# A helical minibinder against RpoE

The target is RpoE from Bacteroidales, a bacterial RNA polymerase sigma factor, and the sequence used here may cover just one domain. The site is mostly helical, with a stretch of aromatic and aliphatic side chains running beside an acidic patch.

Target sequence: MNVASEEVSNIFVKLQKGDEEAFSFFYKFFINDMYAYGKSLGVEDDYVMDAIQDVFLKIFFNKPRFNSVAHFKFFLLKSLKNKLYDFFRYKPFSNTTDIQHDAFNFSIKTTILDEIIEDEDRVVIQQKIEKLLNSLSPLQKEAVYLRYIQELEYAQISEMMGRNETSIRKLVSQAINKIRKENATLPSIIFIILLFKGF

Starting binder, 77 residues: MSRKELRRRLKIDAELLRKFFRRLYRKLRRERPRASESELFREILRSEEFREFRRLMRNVRRGRGYEEAVRFIKSIE

Here is the predicted structure of the unmutated complex.
């Protein structure tokens, strides 16, 4: 999904003018990315969807200004994370102490690129990817996810995770080095696709 | 659930949210023509209509009750 395309940029101009159809376009355009991030944070479907709805309703009413489509995407993802934290922190009778206590046990779902991967290789490749991801810390997983799957800039990831940019760069570098070290047994093109295009 | 089916369900959610919001916003604006946007937003979030919409949408996400949700949205006047 290309946030920098000319078509998307033209609709973004309309959004900045308060166009409801442009708003609806970006809701549909980003809902998959927001849903995937919420699920990666370990949150149940209904709570993720409720939070997405709240984020978009707030934007509709407050009409904040954004420097770019990329800035808008960052704002959506940050708002979602904040909403989910607030939602679980104040929910009585919740079985979500693990979520509060773990501050979201980040996991990357290996929802496989089924259309690309041959059936006979899928299980072996999926098992190798899951083993590799399990070797990363939750902070490393989230930093890599935000950098390469959501395509956020390091300064934005710094705000998202509450850590300085140098620390974020170190988390990503450590994760990439581990991935490269263990890469020898995966087909190069499938590994690149899974690493950079979304699990 | 397949990635294709998930995308379809998320589009349905987006469409129904837009329809619900438009109708409830119009109703509340008629009742409170001078309320600020922030006041209406908070009123929508606290409303019984929004609570019921969320309940209905949970069923729609599970593959049932789409027509009930549509009827509910249309009933907002």
């Amino acid at each position: 999904m290309n946030v920098a395309s000319e078509e998307v940029s033209n609709i973004f101009v309309k959004l900045q003018k308060g166009d409801e159809e442009a708003f609806s376009f970006f809701y549909k355009f980003f809902i998959n990315d927001m849903y995937a991030y919420g699920k990666s944070l370990g949150v149940e479907d209904d709570y993720v969807m409720d939070a997405i709805q709240d984020v978009f309703l707030k934007i509709f009413f407050n009409k904040p200004r954004f420097n770019s489509v990329a800035h808008f995407k960052f704002f959506l993802l940050k708002s979602l994370k904040n909403k989910l934290y607030d939602f679980f922190r104040y929910k009585p009778f919740s079985n979500t102490t693990d979520i509060q206590h773990d501050a979201f046990n980040f996991s990357i779902k290996t929802t496989i690129l089924d259309e690309i991967i041959e059936d006979e290789d899928r299980v072996v490749i999926q098992q190798k990817i899951e083993k590799l991801l399990n070797s990363l810390s939750p902070l490393q997983k989230e930093a890599v996810y935000l950098r390469y799957i959501q395509e956020l800039e390091y300064a934005q990831i710094s705000e998202m995770m509450g850590r300085n940019e140098t620390s974020i760069r170190k988390l990503v570098s450590q994760a990439i080095n581990k991935i490269r070290k263990e890469n020898a047994t995966l087909p190069s093109i499938i590994f690149i696709i899974l690493l950079f295009k979304g699990f | 659930m397949s990635r294709k089916e998930l995308r379809r369900r998320l589009k349905i959610d987006a469409e129904l949210l837009r329809k619900f919001f438009r109708r409830l916003y119009r109703k509340l604006r008629r009742e409170r023509p001078r309320a600020s946007e922030s006041e209406l937003f908070r009123e929508i979030l606290r409303s019984e209509e929004f609570r019921e919409f969320r309940r209905l949408m949970r069923n729609v996400r599970r593959g049932r009750g789409y027509e009930e949700a549509v009827r509910f949205i249309k009933s907002i006047e």

Nothing here has been measured; both the structures and the effects of mutations are computed predictions.

In the starting model, binder helix 1 lays Leu10, Ala14, Leu17 and Phe21 along a target surface that includes Ile31, Tyr27, Leu57 and Phe60. Helix 2 gathers Glu37, Leu40, Phe41 and Ile44 around the target's Phe61. Helix 3 presents Arg54, Arg58, Arg61 and Arg62 to the target's Asp46, Asp50 and Asp54. Each variant is made from, and compared with, the best design so far, which we call the incumbent.

## The acidic patch and the neighbouring aromatic surface

Introduced into the starting design, Phe41 to Val and Arg54 to Asn produce a predicted loss in binding. The binder's Phe41 lies against target Leu57, Lys58 and Phe61, while its Arg54 forms salt bridges with target Asp50 and Asp54. The variant gives up both nonpolar bulk and charge and cannot be placed reliably on the target, so either mutation could be responsible.

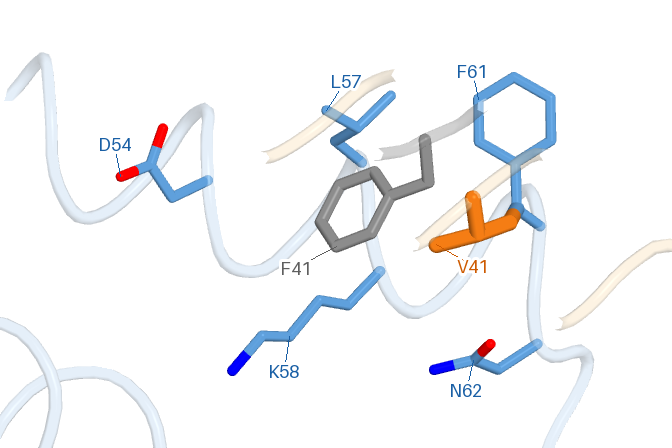
Binder Phe41 to Val, with the old side chain in gray, the new one in orange, and target Asp54, Leu57, Lys58, Phe61 and Asn62 in blue. Here and below, any dashes link polar atoms that lie close in one sampled model; only those that persist from model to model count as bonds in the text.

The variant with Ala14 to Phe and Glu37 to Tyr should bind less tightly than the incumbent, according to the prediction. Binder Ala14 sits against target Tyr27, and binder Glu37 against target Phe61. Large rings may crowd these positions, but the variant has no dependable bound model in which to check.

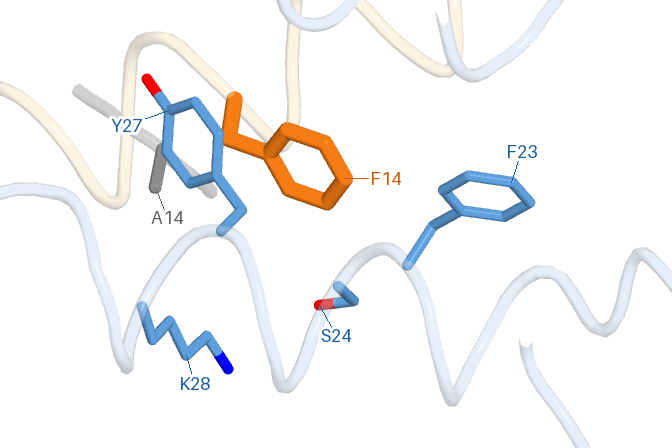
Binder Ala14 to Phe, with target Phe23, Ser24, Tyr27 and Lys28.

Glu37 to Met together with Arg61 to Asn appears detrimental to modelled binding. The binder's Arg61 pairs with target Asp46 and leans on target Met49, a combination that short, neutral asparagine is unlikely to reproduce. The variant's placement is uncertain, however, and the change beside target Phe61 may contribute too.

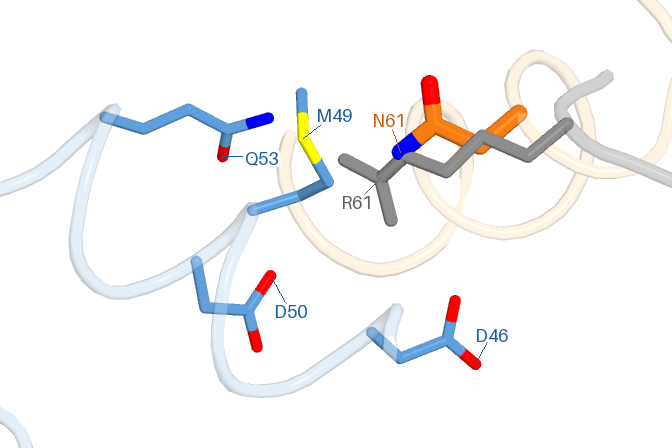
Binder Arg61 to Asn, with target Asp46, Met49, Asp50 and Gln53.

With Arg54 to Tyr and Arg61 to His, affinity is estimated to be lower than the incumbent's. Both arginines pair with the target's aspartates, whereas tyrosine is neutral and histidine mostly so. No convincing complex emerges, and the loss of complementary charge is a plausible reason.

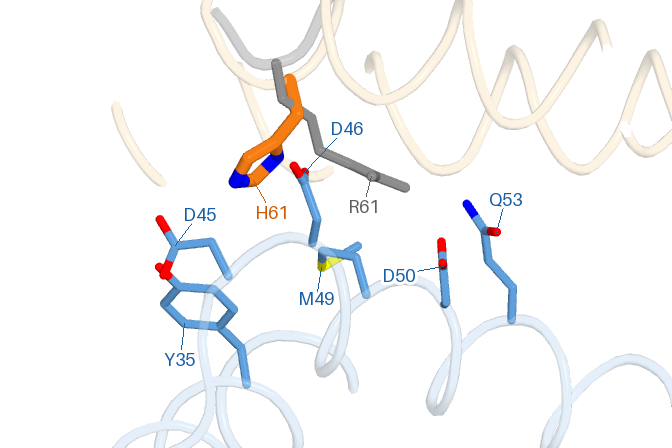
Binder Arg61 to His, with the variant superimposed on the earlier design's pose, near target Tyr35, Asp46, Met49 and Asp50.

Under Ala14 to Val alone, predicted affinity goes down. The contact with target Tyr27 cannot be followed, because the binding mode becomes unclear. Since even valine is unfavourable, the position probably has little spare room, although a β-branched residue also suits a helix less well than alanine.

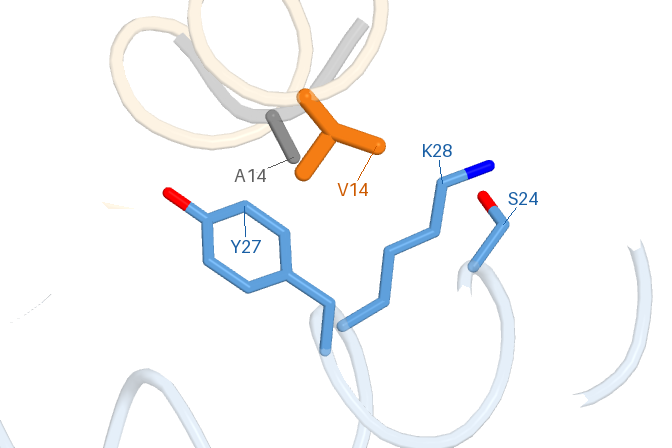
Binder Ala14 to Val, with target Ser24, Tyr27 and Lys28.

Introduced into the incumbent, Arg61 to Glu produces a computed loss in binding. An acid replaces the partner of target Asp46, and the binder no longer settles into a trustworthy position. This mutation isolates binder position 61, and suggests that positive charge suits it better than negative charge does.

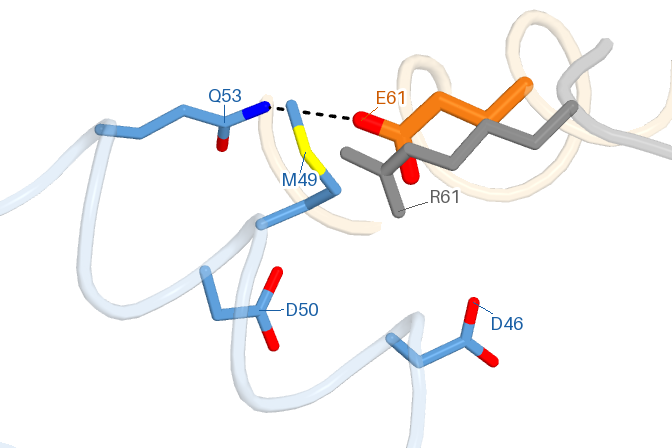
Binder Arg61 to Glu, with target Asp46, Met49, Asp50 and Gln53.

The variant with Phe53 to Leu and Arg54 to Trp is expected to bind less tightly than the incumbent. Binder Phe53 only grazes target Gln53, though it could support the binder's own fold, and tryptophan cannot supply the arginine's salt bridges to target Asp50 and Asp54. The modelled complex is too uncertain to separate these possibilities. The starting design remains the incumbent.

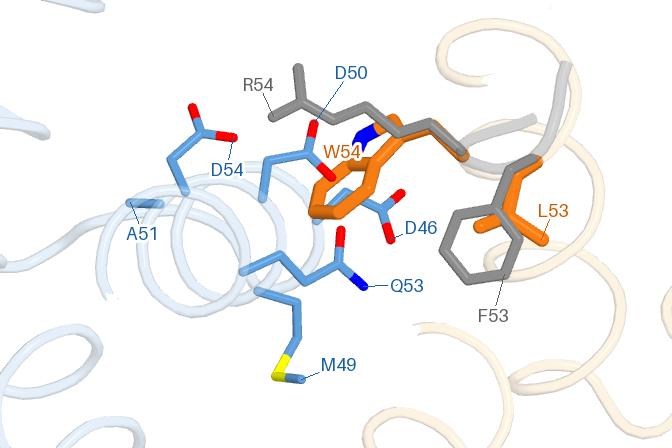
Binder Arg54 to Trp and Phe53 to Leu, superimposed on the earlier design's pose, near target Asp50, Gln53 and Asp54.

## Around the target's Phe61, and out to the rim

Ile44 to Phe appears strongly beneficial to predicted binding. Where the isoleucine touches only target Phe61, the ring spans target Leu57 as well, and probably fills this hydrophobic region more completely. Elsewhere, binder Leu17 gains contact with target Leu57, while binder Glu37 eases away from target Phe61. This variant becomes the incumbent.

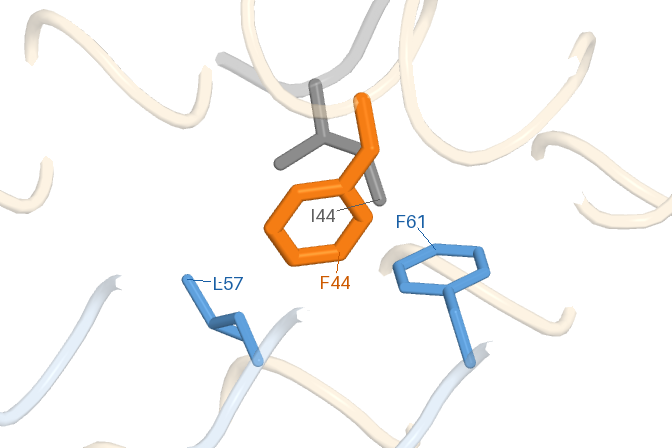
Binder Ile44 to Phe, with target Leu57 and Phe61.

The Phe44 to Tyr variant's affinity is estimated to be far lower than the incumbent's. The ring still meets target Leu57 and Phe61, but contacts shift around it. Among other changes, binder Asp13 loses its hydrogen bond to target Gln53 and binder Leu17 leaves target Leu57, while binder Phe21 picks up target Phe23. The added hydroxyl may be poorly accommodated in such nonpolar surroundings, and phenylalanine stays.

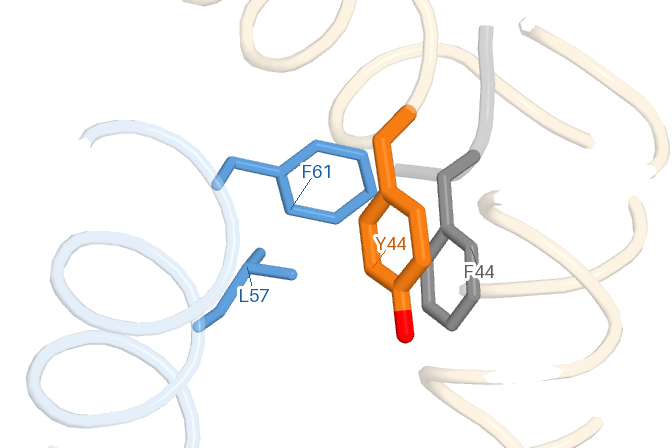
Binder Phe44 to Tyr, with target Leu57 and Phe61.

Under Arg7 to Glu, computed affinity holds roughly steady. Either side chain merely brushes target Asn32, which may be why a charge reversal matters so little here. The incumbent keeps Arg7.

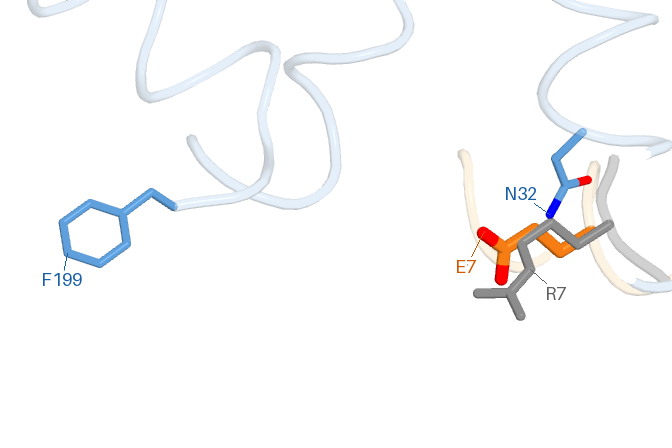
Binder Arg7 to Glu, with target Asn32 and Phe199.

Introduced together, Glu15 to Ala and Glu37 to Arg produce a predicted loss in binding. In the incumbent, Glu15 forms a salt bridge with target Lys28, whereas alanine makes no lasting contact. The new Arg37 only skims target Phe61, Asn62 and Lys63. Among wider shifts, binder Leu10 loses target Asn32 and Tyr35. The missing salt bridge is a reasonable suspect, but its effect is not isolated, and neither mutation is kept.

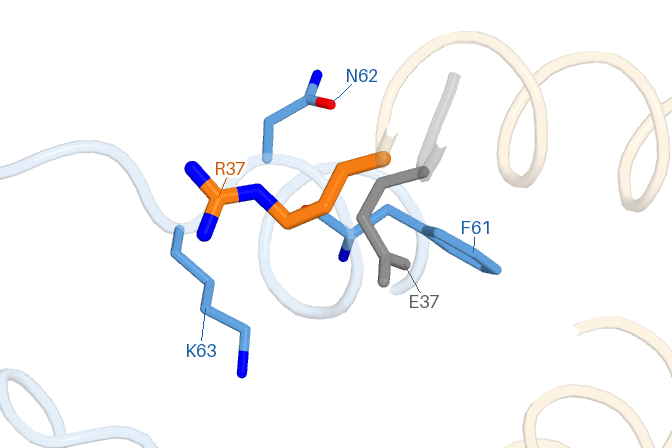
Binder Glu37 to Arg, with target Phe61, Asn62 and Lys63.

The variant with Phe41 to Thr and Arg54 to Asn is expected to bind far less tightly than the incumbent. It removes the ring that covers target Leu57, Lys58 and Phe61, along with the charge facing target Asp50 and Asp54, and yields no credible bound arrangement. The binder's Phe44 apparently cannot compensate for the combined loss.

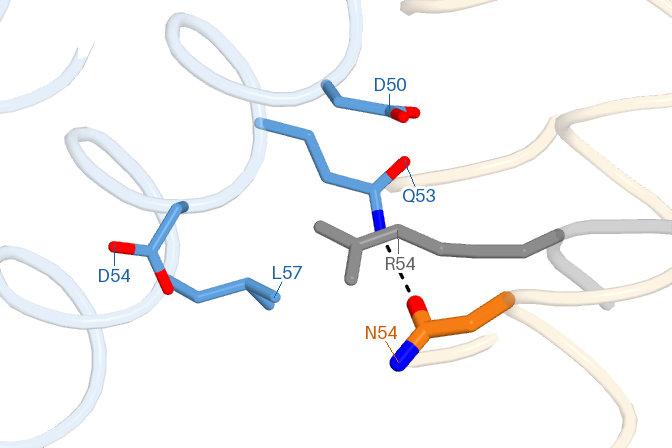
Binder Arg54 to Asn, with target Asp50, Gln53, Asp54 and Leu57.

Leu40 to Gln appears strongly detrimental to modelled binding. Glutamine still touches target Phe61, but binder Phe21 loses that ring and binder Leu17 loses target Leu57. New contacts from binder Tyr25 and Leu45 do not seem to make up the difference. A polar amide is probably a poor substitute for leucine in this hydrophobic cluster, even when it keeps the same neighbour.

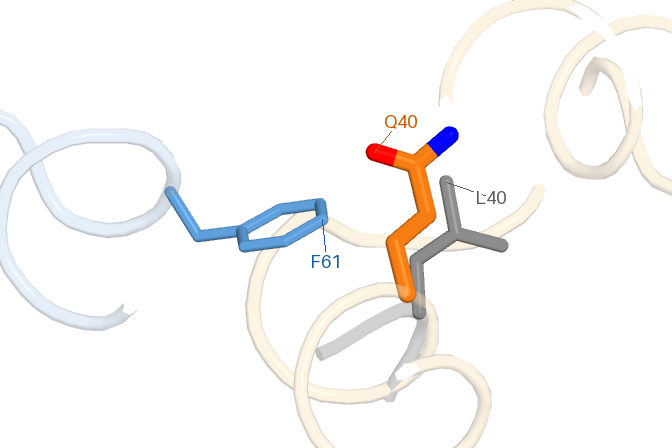
Binder Leu40 to Gln, with target Phe61.

## Helix 1 and its surroundings

With Arg18 to Leu and Phe41 to Met, affinity is estimated to be higher than the incumbent's. Binder Arg18 rests only on target Ser24, while leucine also reaches target Tyr27 and Phe60, a surface that should suit a nonpolar side chain. Methionine keeps target Lys58 and Phe61 but gives up Leu57. The leucine's broader contact is an attractive explanation, though the credit cannot be divided. Both mutations are carried forward.

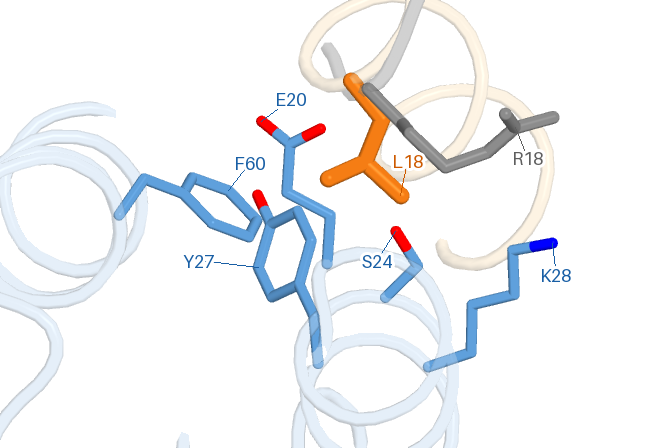
Binder Arg18 to Leu, with target Glu20, Ser24, Tyr27, Lys28 and Phe60.

Under Arg3 to Asn, predicted affinity stays about level. The side chain trades contact with target Glu115 for target Thr111, and binder Arg7 forms a salt bridge with that glutamate. This end of the helix seems to have comparable alternatives, and the incumbent is unchanged.

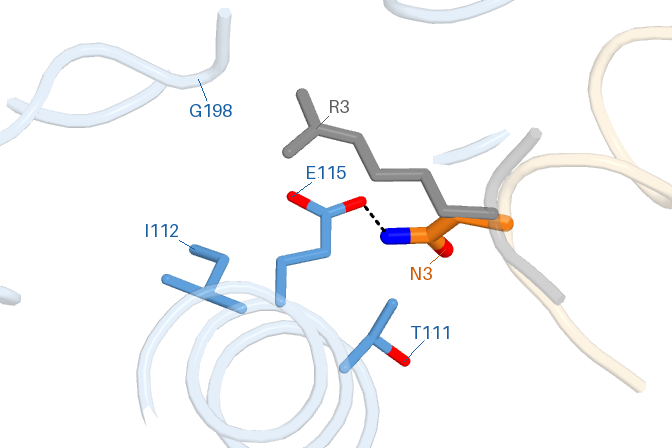
Binder Arg3 to Asn, with target Thr111, Ile112, Glu115 and Gly198.

Introduced into the incumbent, Leu17 to Phe produces a predicted gain in binding. The ring retains the leucine's contacts with target Tyr27, Gln53 and Leu57 and extends to Phe23, suggesting that it fills space in an aromatic pocket. Further away, binder Arg26 gains a salt bridge to target Glu20, while binder Arg58 loses its bridge to target Asp46. The mutation is kept.

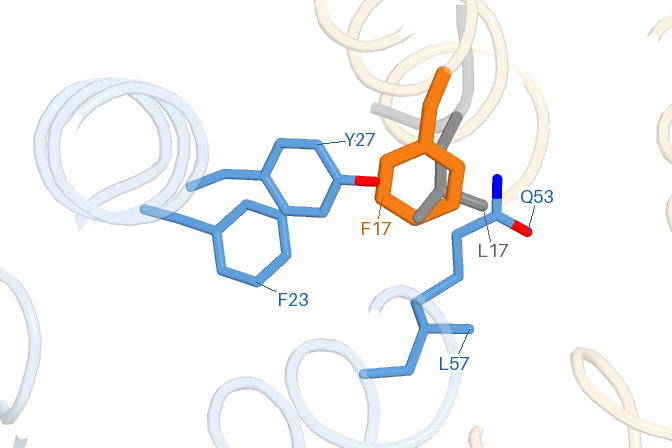
Binder Leu17 to Phe, with target Phe23, Tyr27, Gln53 and Leu57.

The Arg3 to Ala variant is expected to bind about as well as the incumbent. Alanine still touches target Glu115, but loses the arginine's salt bridge to it and the contact with target Phe199. Ion pairs at the edge of an interface compete with water and often add little, which may be the case here. Arg3 remains.

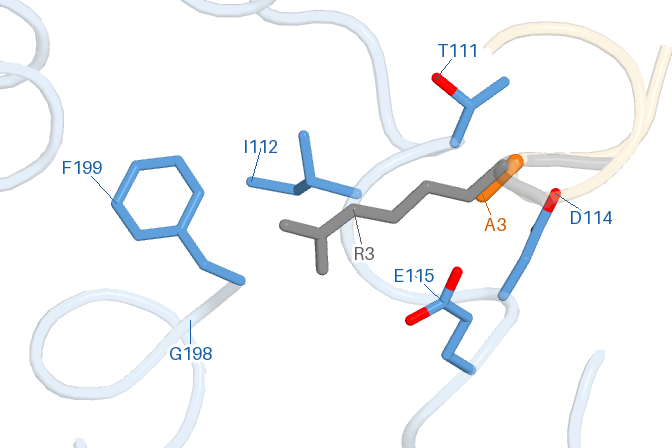
Binder Arg3 to Ala, with target Thr111, Asp114, Glu115 and Phe199.

## The interface as a whole

The best design carries Leu17 to Phe, Arg18 to Leu, Phe41 to Met and Ile44 to Phe. It ranks far above the start in the predictions, and its interface is modelled with confidence.

Final binder: MSRKELRRRLKIDAELFLKFFRRLYRKLRRERPRASESELMREFLRSEEFREFRRLMRNVRRGRGYEEAVRFIKSIE

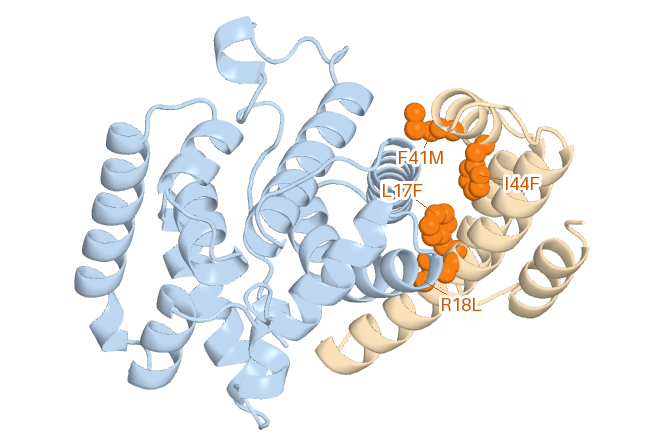
The final complex, with the target in pale blue, the binder in pale orange, and side chains that differ from the start as orange spheres.

The predictions favor a well-filled hydrophobic face against the target's Phe23, Tyr27, Leu57, Phe60 and Phe61. Phenylalanines at binder positions 17 and 44 have the clearest support, since each improves the design as a single mutation. Leucine is preferred to glutamine at binder position 40, and alanine to valine at 14. The binder's Leu18 and Met41 are favored as a pair, while its Leu10, Phe21, Tyr25 and Phe50 add contacts whose value is untested.

Opposite the target's Asp46, Asp50 and Asp54, the predictions favor keeping the arginines of helix 3. The evidence is most direct for binder Arg61, comes only from paired mutations for Arg54, and rests on contacts alone for Arg58 and Arg62. Binder positions 3 and 7 tolerate the substitutions tried.

The changes to avoid, on these predictions, are polar groups at binder positions 40 and 44, extra bulk at 14, an acid at 61, and a short β-branched residue at 41 combined with loss of the arginine at 54.